# Fitting a nanobody to the TRUD domain

How can a binder cover a mostly helical surface where nonpolar side chains lie among glutamates? Burying the former is favorable, but burying a charge without a partner is costly. That is the problem at this site on the TRUD domain of tRNA pseudouridine synthase D from Aeromonas salmonicida.

Target sequence: GVPNYYGEQRFGRGGNNLEAAKAMFAGKRIKDRNKRSLYLSAARSMLFNAIVSARIEQGLAHQLLAGDCVMLKGSHSIFSEEVLTPELAARLASGDVQLTASLWGRGRLASQGAAAEFEQAVLAPYAEWCDGLEKAGLDQDRRPLLL

Starting nanobody: QVQLVETGGGLVQPGGSLRLSCTASGFDFSKSPMRWVRQAPGKGLEWLSGILWHRGYKTYADSVKGRFTISRDNAKNTLYLQMNSLQPDDTAVYFCAALIVTVPEFGGPLELKIYWGQGTQVTVSS

Modelled complex:
């Protein structure tokens, strides 16, 4: 599979939606509801892309971490297991489950253990954005890592 | 320079308790997930517990759940592991660790490093 990145259109011409999101999280009021939604979506998408990039750079695009949140093939059903098992690894290899990364929002991160620590390490430089997305009322979700 | 220093290990009788500390320096402790890992004699590394920077969410391996408690004090840059109901098979060297990722401003490769302390010995014996 190939990485499931959000594409350039999500971020606007030259990343304009990301610059606007940055300003919004720093305190700039955005009165236009449609623009605010677009900026929030861009920010959330960029954070997801950062996690995907980190997994690829670390050789983890196809490697199960303890605590990874996986999604069942053909559905949006998710689960995570604290302990790596040969059975779960085999399910990943066969395509019965697929790896996911966070779409940031309110609530508990669906990954746990080492996998949750990994996602948190990637998002640490973006803590202000994470706070802004939560205050805007978005909820934690998962997106498949690969197509 | 990132440094992690574990203290609080020692000899304890079965059923006893110990509190381990890990003092951190050289990075933004409050924005870093932290973890405890142990290595028993002749065995590999076993992840025990982690604490996230977001809301301080805590996770535990099944082997220690209910007996061990992770906590952090961001003002003191210190991570803790309270260990209760210790048994001989808890005998190990205990390490704290930090996973630090740097995101380049201009979209270059992400840099990830794991930093470890030197470890502290815990021995549970009659």
């Amino acid at each position: 599979g190939v990485p499931n990145y959000y594409g350039e259109q999500r971020f606007g011409r030259g990343g304009n939606n990301l610059e606007a999101a940055k300003a919004m999280f720093a305190g700039k009021r955005i009165k236009d509801r449609n623009k605010r939604s677009l900026y929030l979506s861009a920010a959330r998408s960029m954070l997801f892309n950062a996690i995907v990039s980190a997994r690829i750079e670390q050789g983890l695009a196809h490697q199960l971490l303890a605590g990874d949140c996986v999604m069942l093939k053909g559905s949006h059903s998710i689960f995570s297991e604290e302990v790596l098992t040969p059975e779960l690894a085999a399910r990943l290899a066969s395509g019965d489950v697929q790896l996911t990364a966070s779409l940031w929002g309110r609530g508990r991160l669906a990954s746990q253990g080492a996998a949750a620590e990994f996602e948190q390490a990637v998002l640490a430089p973006y803590a202000e954005w994470c706070d802004g997305l939560e205050k805007a009322g978005l909820d934690q979700d998962r997106r498949p890592l690969l197509l | 320079q990132v440094q992690l220093v574990e203290t609080g290990g020692g000899l304890v009788q079965p059923g006893g308790s110990l509190r381990l500390s890990c003092t951190a320096s050289g990075f933004d402790f409050s924005k870093s997930p932290m973890r405890w890992v142990r290595q028993a004699p002749g065995k590999g590394l076993e992840w025990l517990s982690g604490i996230l920077w977001h809301r301080g969410y805590k996770t535990y391996a099944d082997s220690v759940k209910g007996r061990f408690t992770i906590s952090r004090d961001n003002a003191k840059n210190t991570l803790y592991l309270q260990m209760n109901s210790l048994q001989p098979d808890d005998t190990a060297v205990y390490f704290c660790a930090a996973l630090i990722v740097t995101v380049p401003e201009f979209g270059g490769p992400l840099e990830l490093k794991i930093y470890w302390g030197q470890g502290t010995q815990v021995t549970v014996s009659s």

All structures and binding outcomes here are computed predictions, not measurements. Numbering runs sequentially along each chain and follows no antibody scheme.

## 1. P33Y and K58G

Problem: What happens when CDR1 gains a tyrosine and CDR2 trades lysine for glycine?

Solution: The variant is predicted to bind far more weakly than the start, with no reliable pose. Binder Pro33 originally rests against target Glu117, Gln120 and Ala121, and binder Lys58 makes a backbone hydrogen bond to target Arg108. Tyrosine may crowd the helix, or glycine may loosen CDR2.

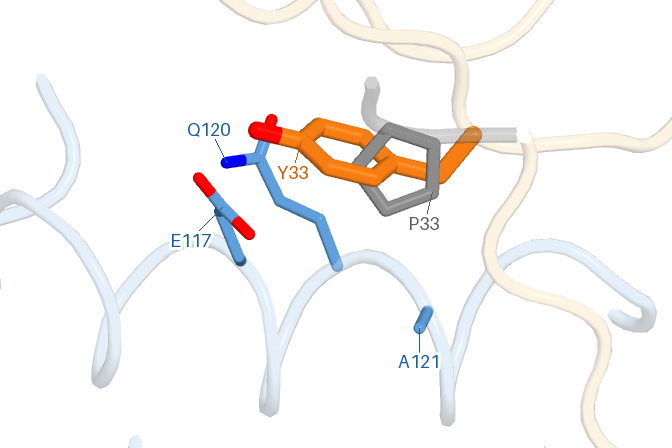
P33Y is shown with the old side chain gray, the new one orange, and target Glu117, Gln120 and Ala121 blue. In every panel, a dashed line is a polar contact in that particular model; only those that persist from model to model count as bonds in the text.

## 2. L110W and L112T

Problem: What if one CDR3 leucine grows while another turns small and polar?

Solution: Predicted binding is far weaker. In the start, binder Leu110 grazes target Ala50, while binder Leu112 lies against target Phe118. The variant cannot be placed confidently, perhaps because tryptophan is too bulky or threonine covers the target's ring poorly.

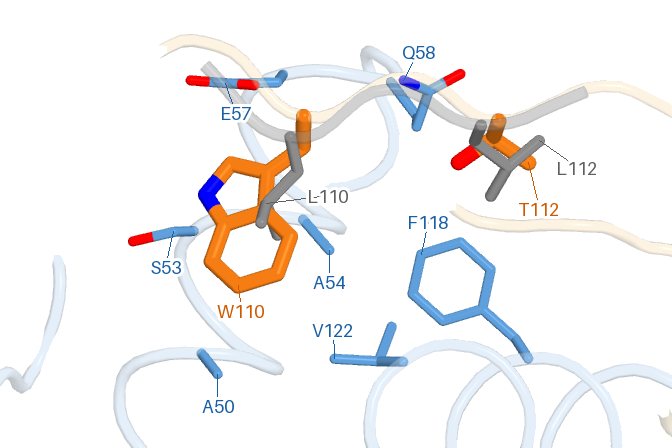
L110W and L112T appear with target residues including Ala50, Gln58 and Phe118.

## 3. P33E and L99I

Problem: How does an acid in CDR1 fare alongside isoleucine in CDR3?

Solution: This pair is predicted to bind far more weakly, and no dependable pose emerges. Glutamate replaces a proline touching target Glu117, so repulsion is plausible. Binder Leu99 had met target Phe118 and Ala121, and the effect of replacing it cannot be separated here.

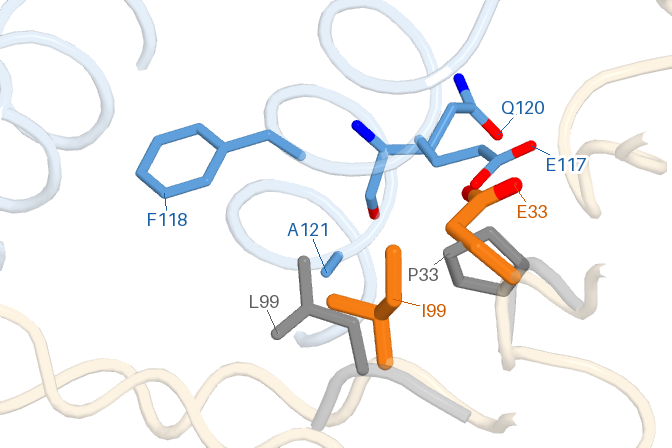
P33E and L99I are laid onto the earlier pose, beside target Glu117, Phe118, Gln120 and Ala121.

## 4. R35E and H54T

Problem: What follows from reversing a CDR1 charge and shortening a CDR2 side chain?

Solution: Far weaker binding is expected, and the pose is uncertain. Binder Arg35 had formed a salt bridge with target Glu117, which glutamate would probably repel. Binder His54 had touched target Trp104 and hydrogen-bonded to target Glu134, a reach threonine may lack.

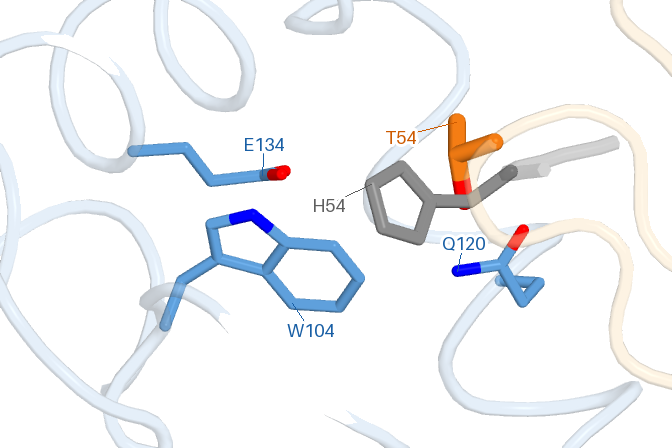
H54T is superimposed on the earlier pose, near target Trp104, Gln120 and Glu134.

## 5. P33V and L112M

Problem: What do valine in CDR1 and methionine in CDR3 do together?

Solution: The variant is predicted to bind far more tightly and becomes the best design so far. Binder Val33 keeps proline's neighbors, while flexible Met112 retains target Phe118 and also reaches target Gln58. Binder Trp47 now leans on target Glu117, and binder Thr59 on target Gly113. The nanobody may sit more snugly, though this trial cannot credit either substitution alone.

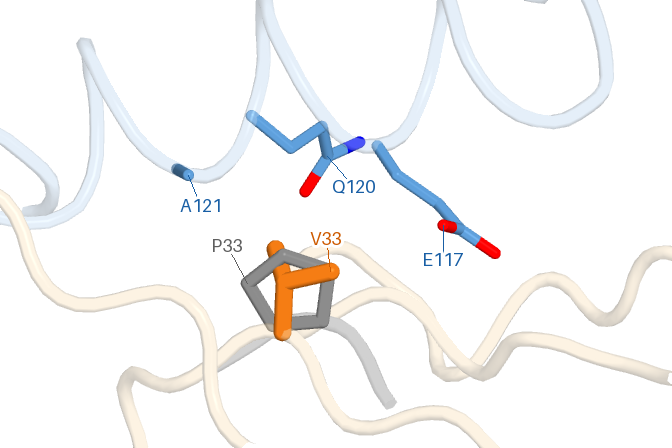
P33V is drawn beside target Glu117, Gln120 and Ala121.

## 6. Y57E and L99I

Problem: What if the CDR3 isoleucine returns, now with an acid in CDR2?

Solution: Predicted binding tightens, and both substitutions carry forward. Binder Glu57 only brushes target Arg108, where tyrosine had packed, but their opposite charges may attract. Binder Ile99 keeps target Ala121 and drops the contact leucine had acquired with target Glu117. Binder Trp53 also loses a hydrogen bond to target Gln120, so contacts alone do not explain the gain.

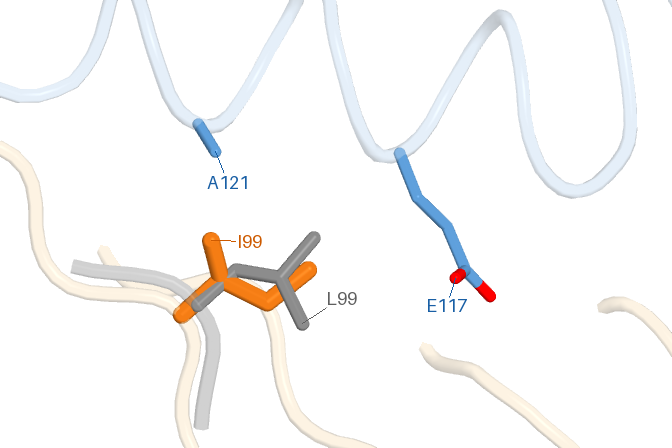
L99I is shown with target Glu117 and Ala121.

## 7. E57R and M112I

Problem: How does the design respond to arginine in CDR2 and a branched replacement for methionine in CDR3?

Solution: It is predicted to bind far more weakly than the best design so far. Binder Arg57 hydrogen-bonds to the backbone of target Leu109 and Ser111 but brings positive charge near target Arg108. Repulsion may outweigh those bonds and a new salt bridge from binder Arg55 to target Glu134. Binder Ile112 keeps methionine's partners, though its shape could also matter.

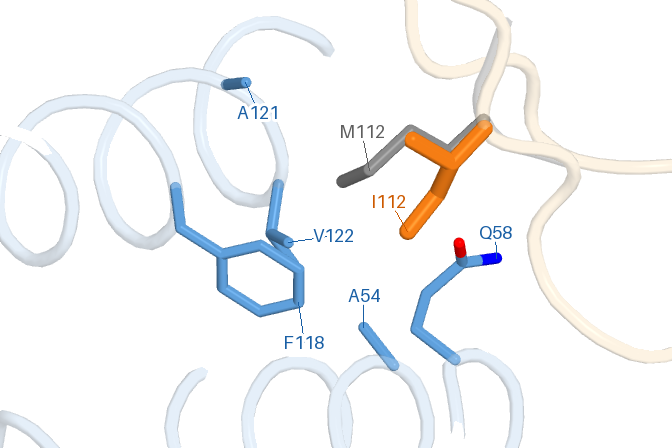
M112I appears among target residues including Gln58 and Phe118.

## 8. E57I and L110Y

Problem: What comes of making the CDR2 acid nonpolar and adding a CDR3 tyrosine?

Solution: The model predicts weaker binding. Binder Tyr110 extends beyond target Ala50 to target Ser53 and Glu57, but binder Ile57 finds no lasting partner. Binder Thr59 and Val101 lose target Gly113 and Pro125, respectively. These losses, or the missing negative charge, may outweigh the added packing.

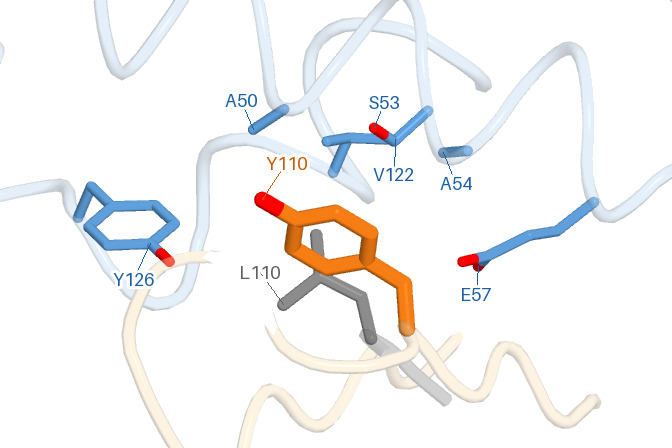
L110Y is drawn near target Ala50, Ser53 and Glu57.

## 9. V33F and E57L

Problem: What is the effect of more hydrophobic surface in CDR1 and CDR2?

Solution: The variant is expected to bind far more weakly and has no trustworthy pose. Phenylalanine may not fit where binder Val33 meets the target helix, and leucine removes any charge attraction to target Arg108.

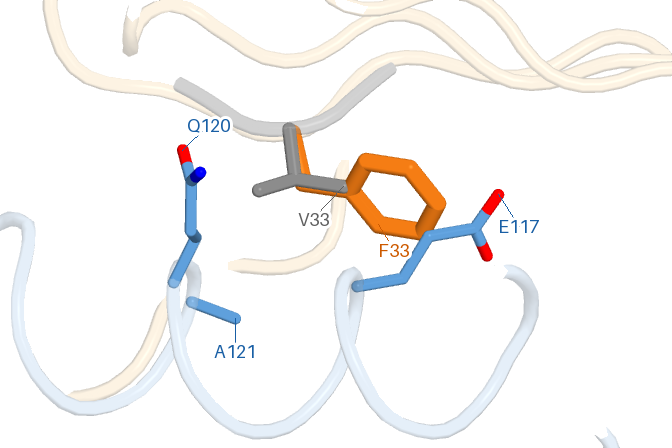
V33F is overlaid on the earlier pose, with target Glu117, Gln120 and Ala121.

## 10. V33P

Problem: Does it matter if proline alone returns to CDR1?

Solution: Yes, predicted binding is far weaker. Binder Pro33 keeps target Gln120 and Ala121 but loses Glu117. Despite new hydrogen bonds elsewhere, the salt bridge from binder Lys65 to target Glu82 disappears, as does some packing by binder Thr59 and Val101. This isolates valine's value and suggests that its shape or freer backbone helps seat the whole interface.

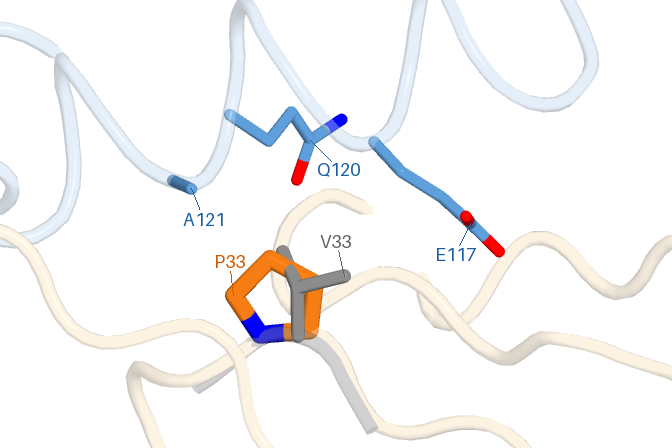
V33P appears beside target Glu117, Gln120 and Ala121.

## 11. W53H and T59H

Problem: How do two new histidines fare in CDR2?

Solution: The nanobody is predicted to bind far more weakly, with its placement unresolved. Binder Trp53 had spanned target Gln120, Leu123, Ala124, Ala127 and Cys130, a largely nonpolar patch that histidine may underfill. Replacing binder Thr59 could also crowd target Gly113.

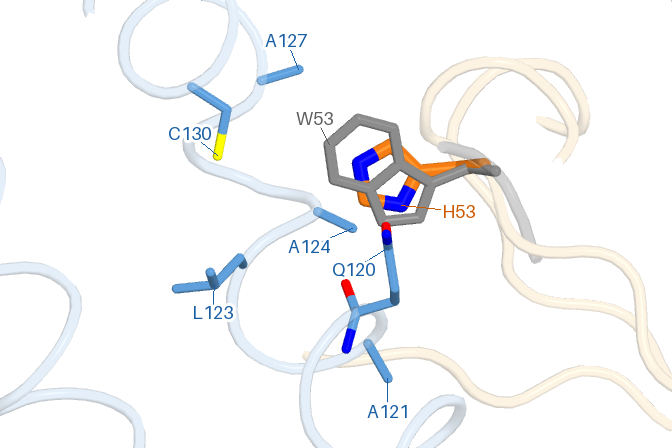
W53H is shown with target residues including Gln120, Leu123 and Cys130.

## 12. P104L

Problem: What changes when a CDR3 proline becomes leucine?

Solution: The variant is predicted to bind more tightly and becomes the best design so far. Neither residue at binder position 104 touches the target steadily, yet binder Phe106 gains contact with target Leu18, Glu19 and Lys22. Removing proline's backbone constraint may let the loop reposition that ring.

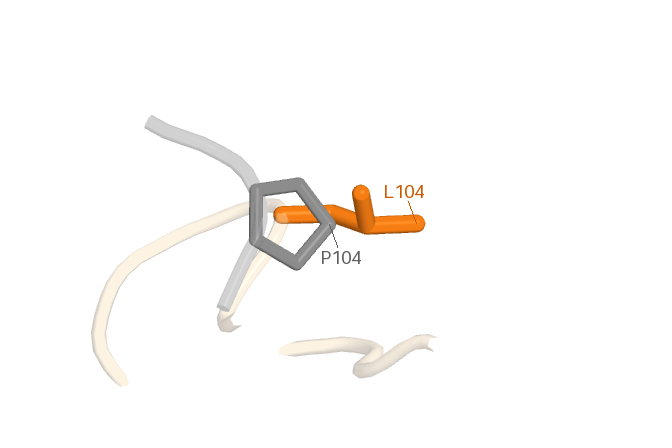
P104L is shown with no target residue close enough to draw.

## 13. W53S and F106W

Problem: What if CDR2 gives up a tryptophan and CDR3 acquires one?

Solution: Computed binding becomes far weaker. Binder Ser53 merely skims target Ala124, vacating the patch tryptophan covered, and nearby binder Lys31, Val33 and Leu52 lose contacts. Binder Trp106 keeps target Lys22 and Trp129 but trades Leu18 and Glu19 for Tyr126. The vacated patch is a likely cause, though either substitution could contribute.

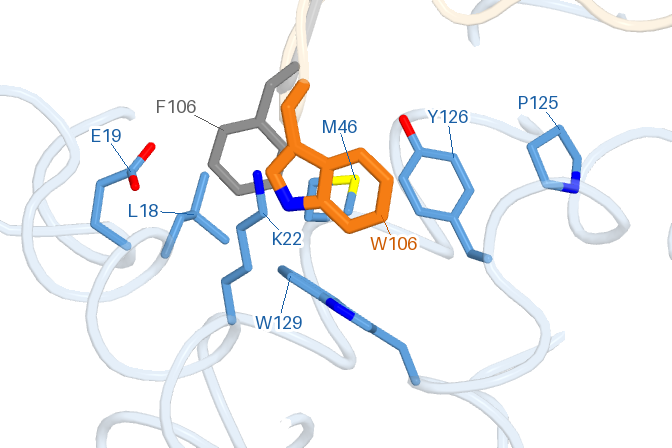
F106W appears among target residues including Leu18, Lys22, Tyr126 and Trp129.

## 14. V101L and F106Y

Problem: How does CDR3 respond to an extra carbon and a hydroxyl?

Solution: The pair is predicted to bind far more weakly, without a credible pose. Binder Val101 had nestled against target Ala121, Val122 and Pro125, where leucine may be too long. The hydroxyl of binder Tyr106 might also lack room or a partner.

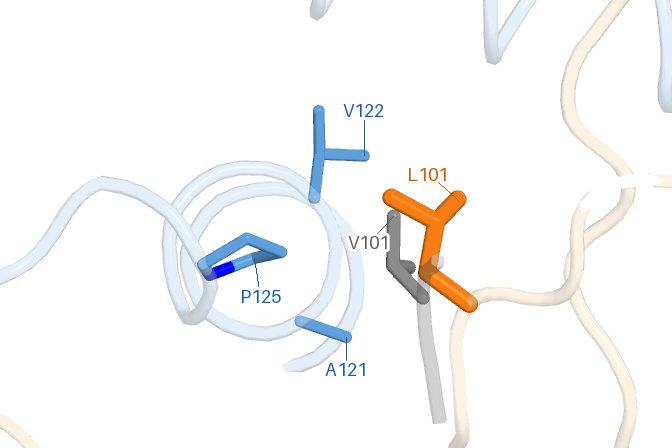
V101L is drawn with target Ala121, Val122 and Pro125.

## 15. K31M

Problem: What happens when a CDR1 lysine becomes uncharged methionine?

Solution: Predicted binding is essentially unchanged, so lysine stays. Binder Lys31 rests on target Ala127, whereas methionine lightly touches target Ala124 and Ala127. The charge seems to matter little here.

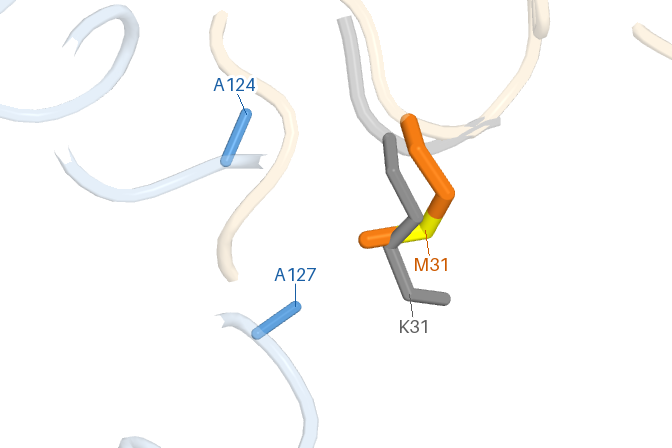
K31M appears near target Ala124 and Ala127.

## 16. V33A and V101E

Problem: What results from trimming the CDR1 valine and making a CDR3 valine acidic?

Solution: Far weaker binding is predicted, and no convincing pose is found. Alanine may leave a gap against the target helix, while glutamate would bring charge against nonpolar target Ala121, Val122 and Pro125.

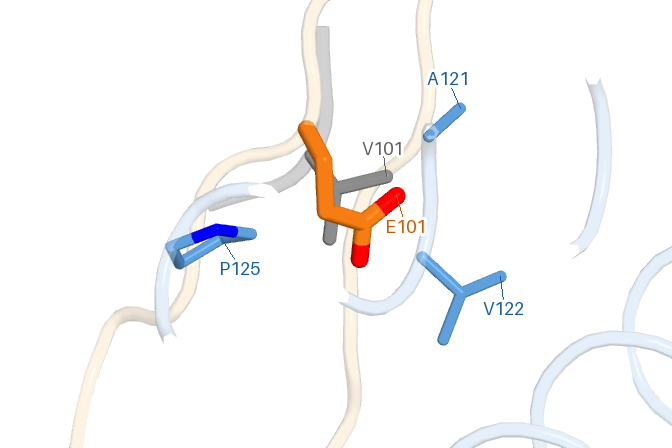
V101E is shown beside target Ala121, Val122 and Pro125.

## What this target wants

The best design overall comes from trial 12. It carries P33V, Y57E, L99I, P104L and L112M, has a confidently modeled interface, and is predicted to bind far more tightly than the start.

Final sequence: QVQLVETGGGLVQPGGSLRLSCTASGFDFSKSVMRWVRQAPGKGLEWLSGILWHRGEKTYADSVKGRFTISRDNAKNTLYLQMNSLQPDDTAVYFCAAIIVTVLEFGGPLEMKIYWGQGTQVTVSS

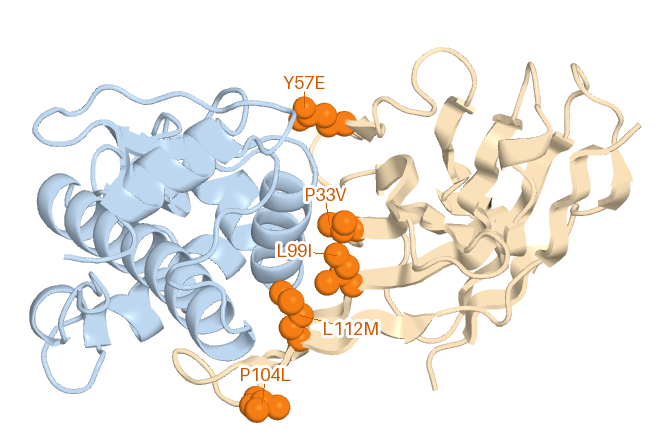
The final complex shows the target pale blue, the binder pale orange, and side chains that differ from the start as orange spheres.

The predictions favor compact, branched nonpolar side chains at binder positions 33, 99 and 101, surrounding target Ala121, with the clearest evidence for Val33. Larger groups cover the flanks: binder Trp53 near target Leu123, binder Phe106 near target Leu18 and Trp129, and binder Met112 on target Phe118. Leucine is favored over proline at binder position 104, apparently through loop shape.

The favored designs also give target charges a partner. Binder Arg35 pairs with target Glu117, binder His54 with target Glu134, and binder Lys65 with target Glu82, while binder Glu57 lies near target Arg108.

The predictions argue against proline or aromatic bulk at binder position 33, shrinking Trp53, enlarging or charging Val101, and bringing like charges together. Apart from proline, these cautions rest on paired substitutions and remain inferences.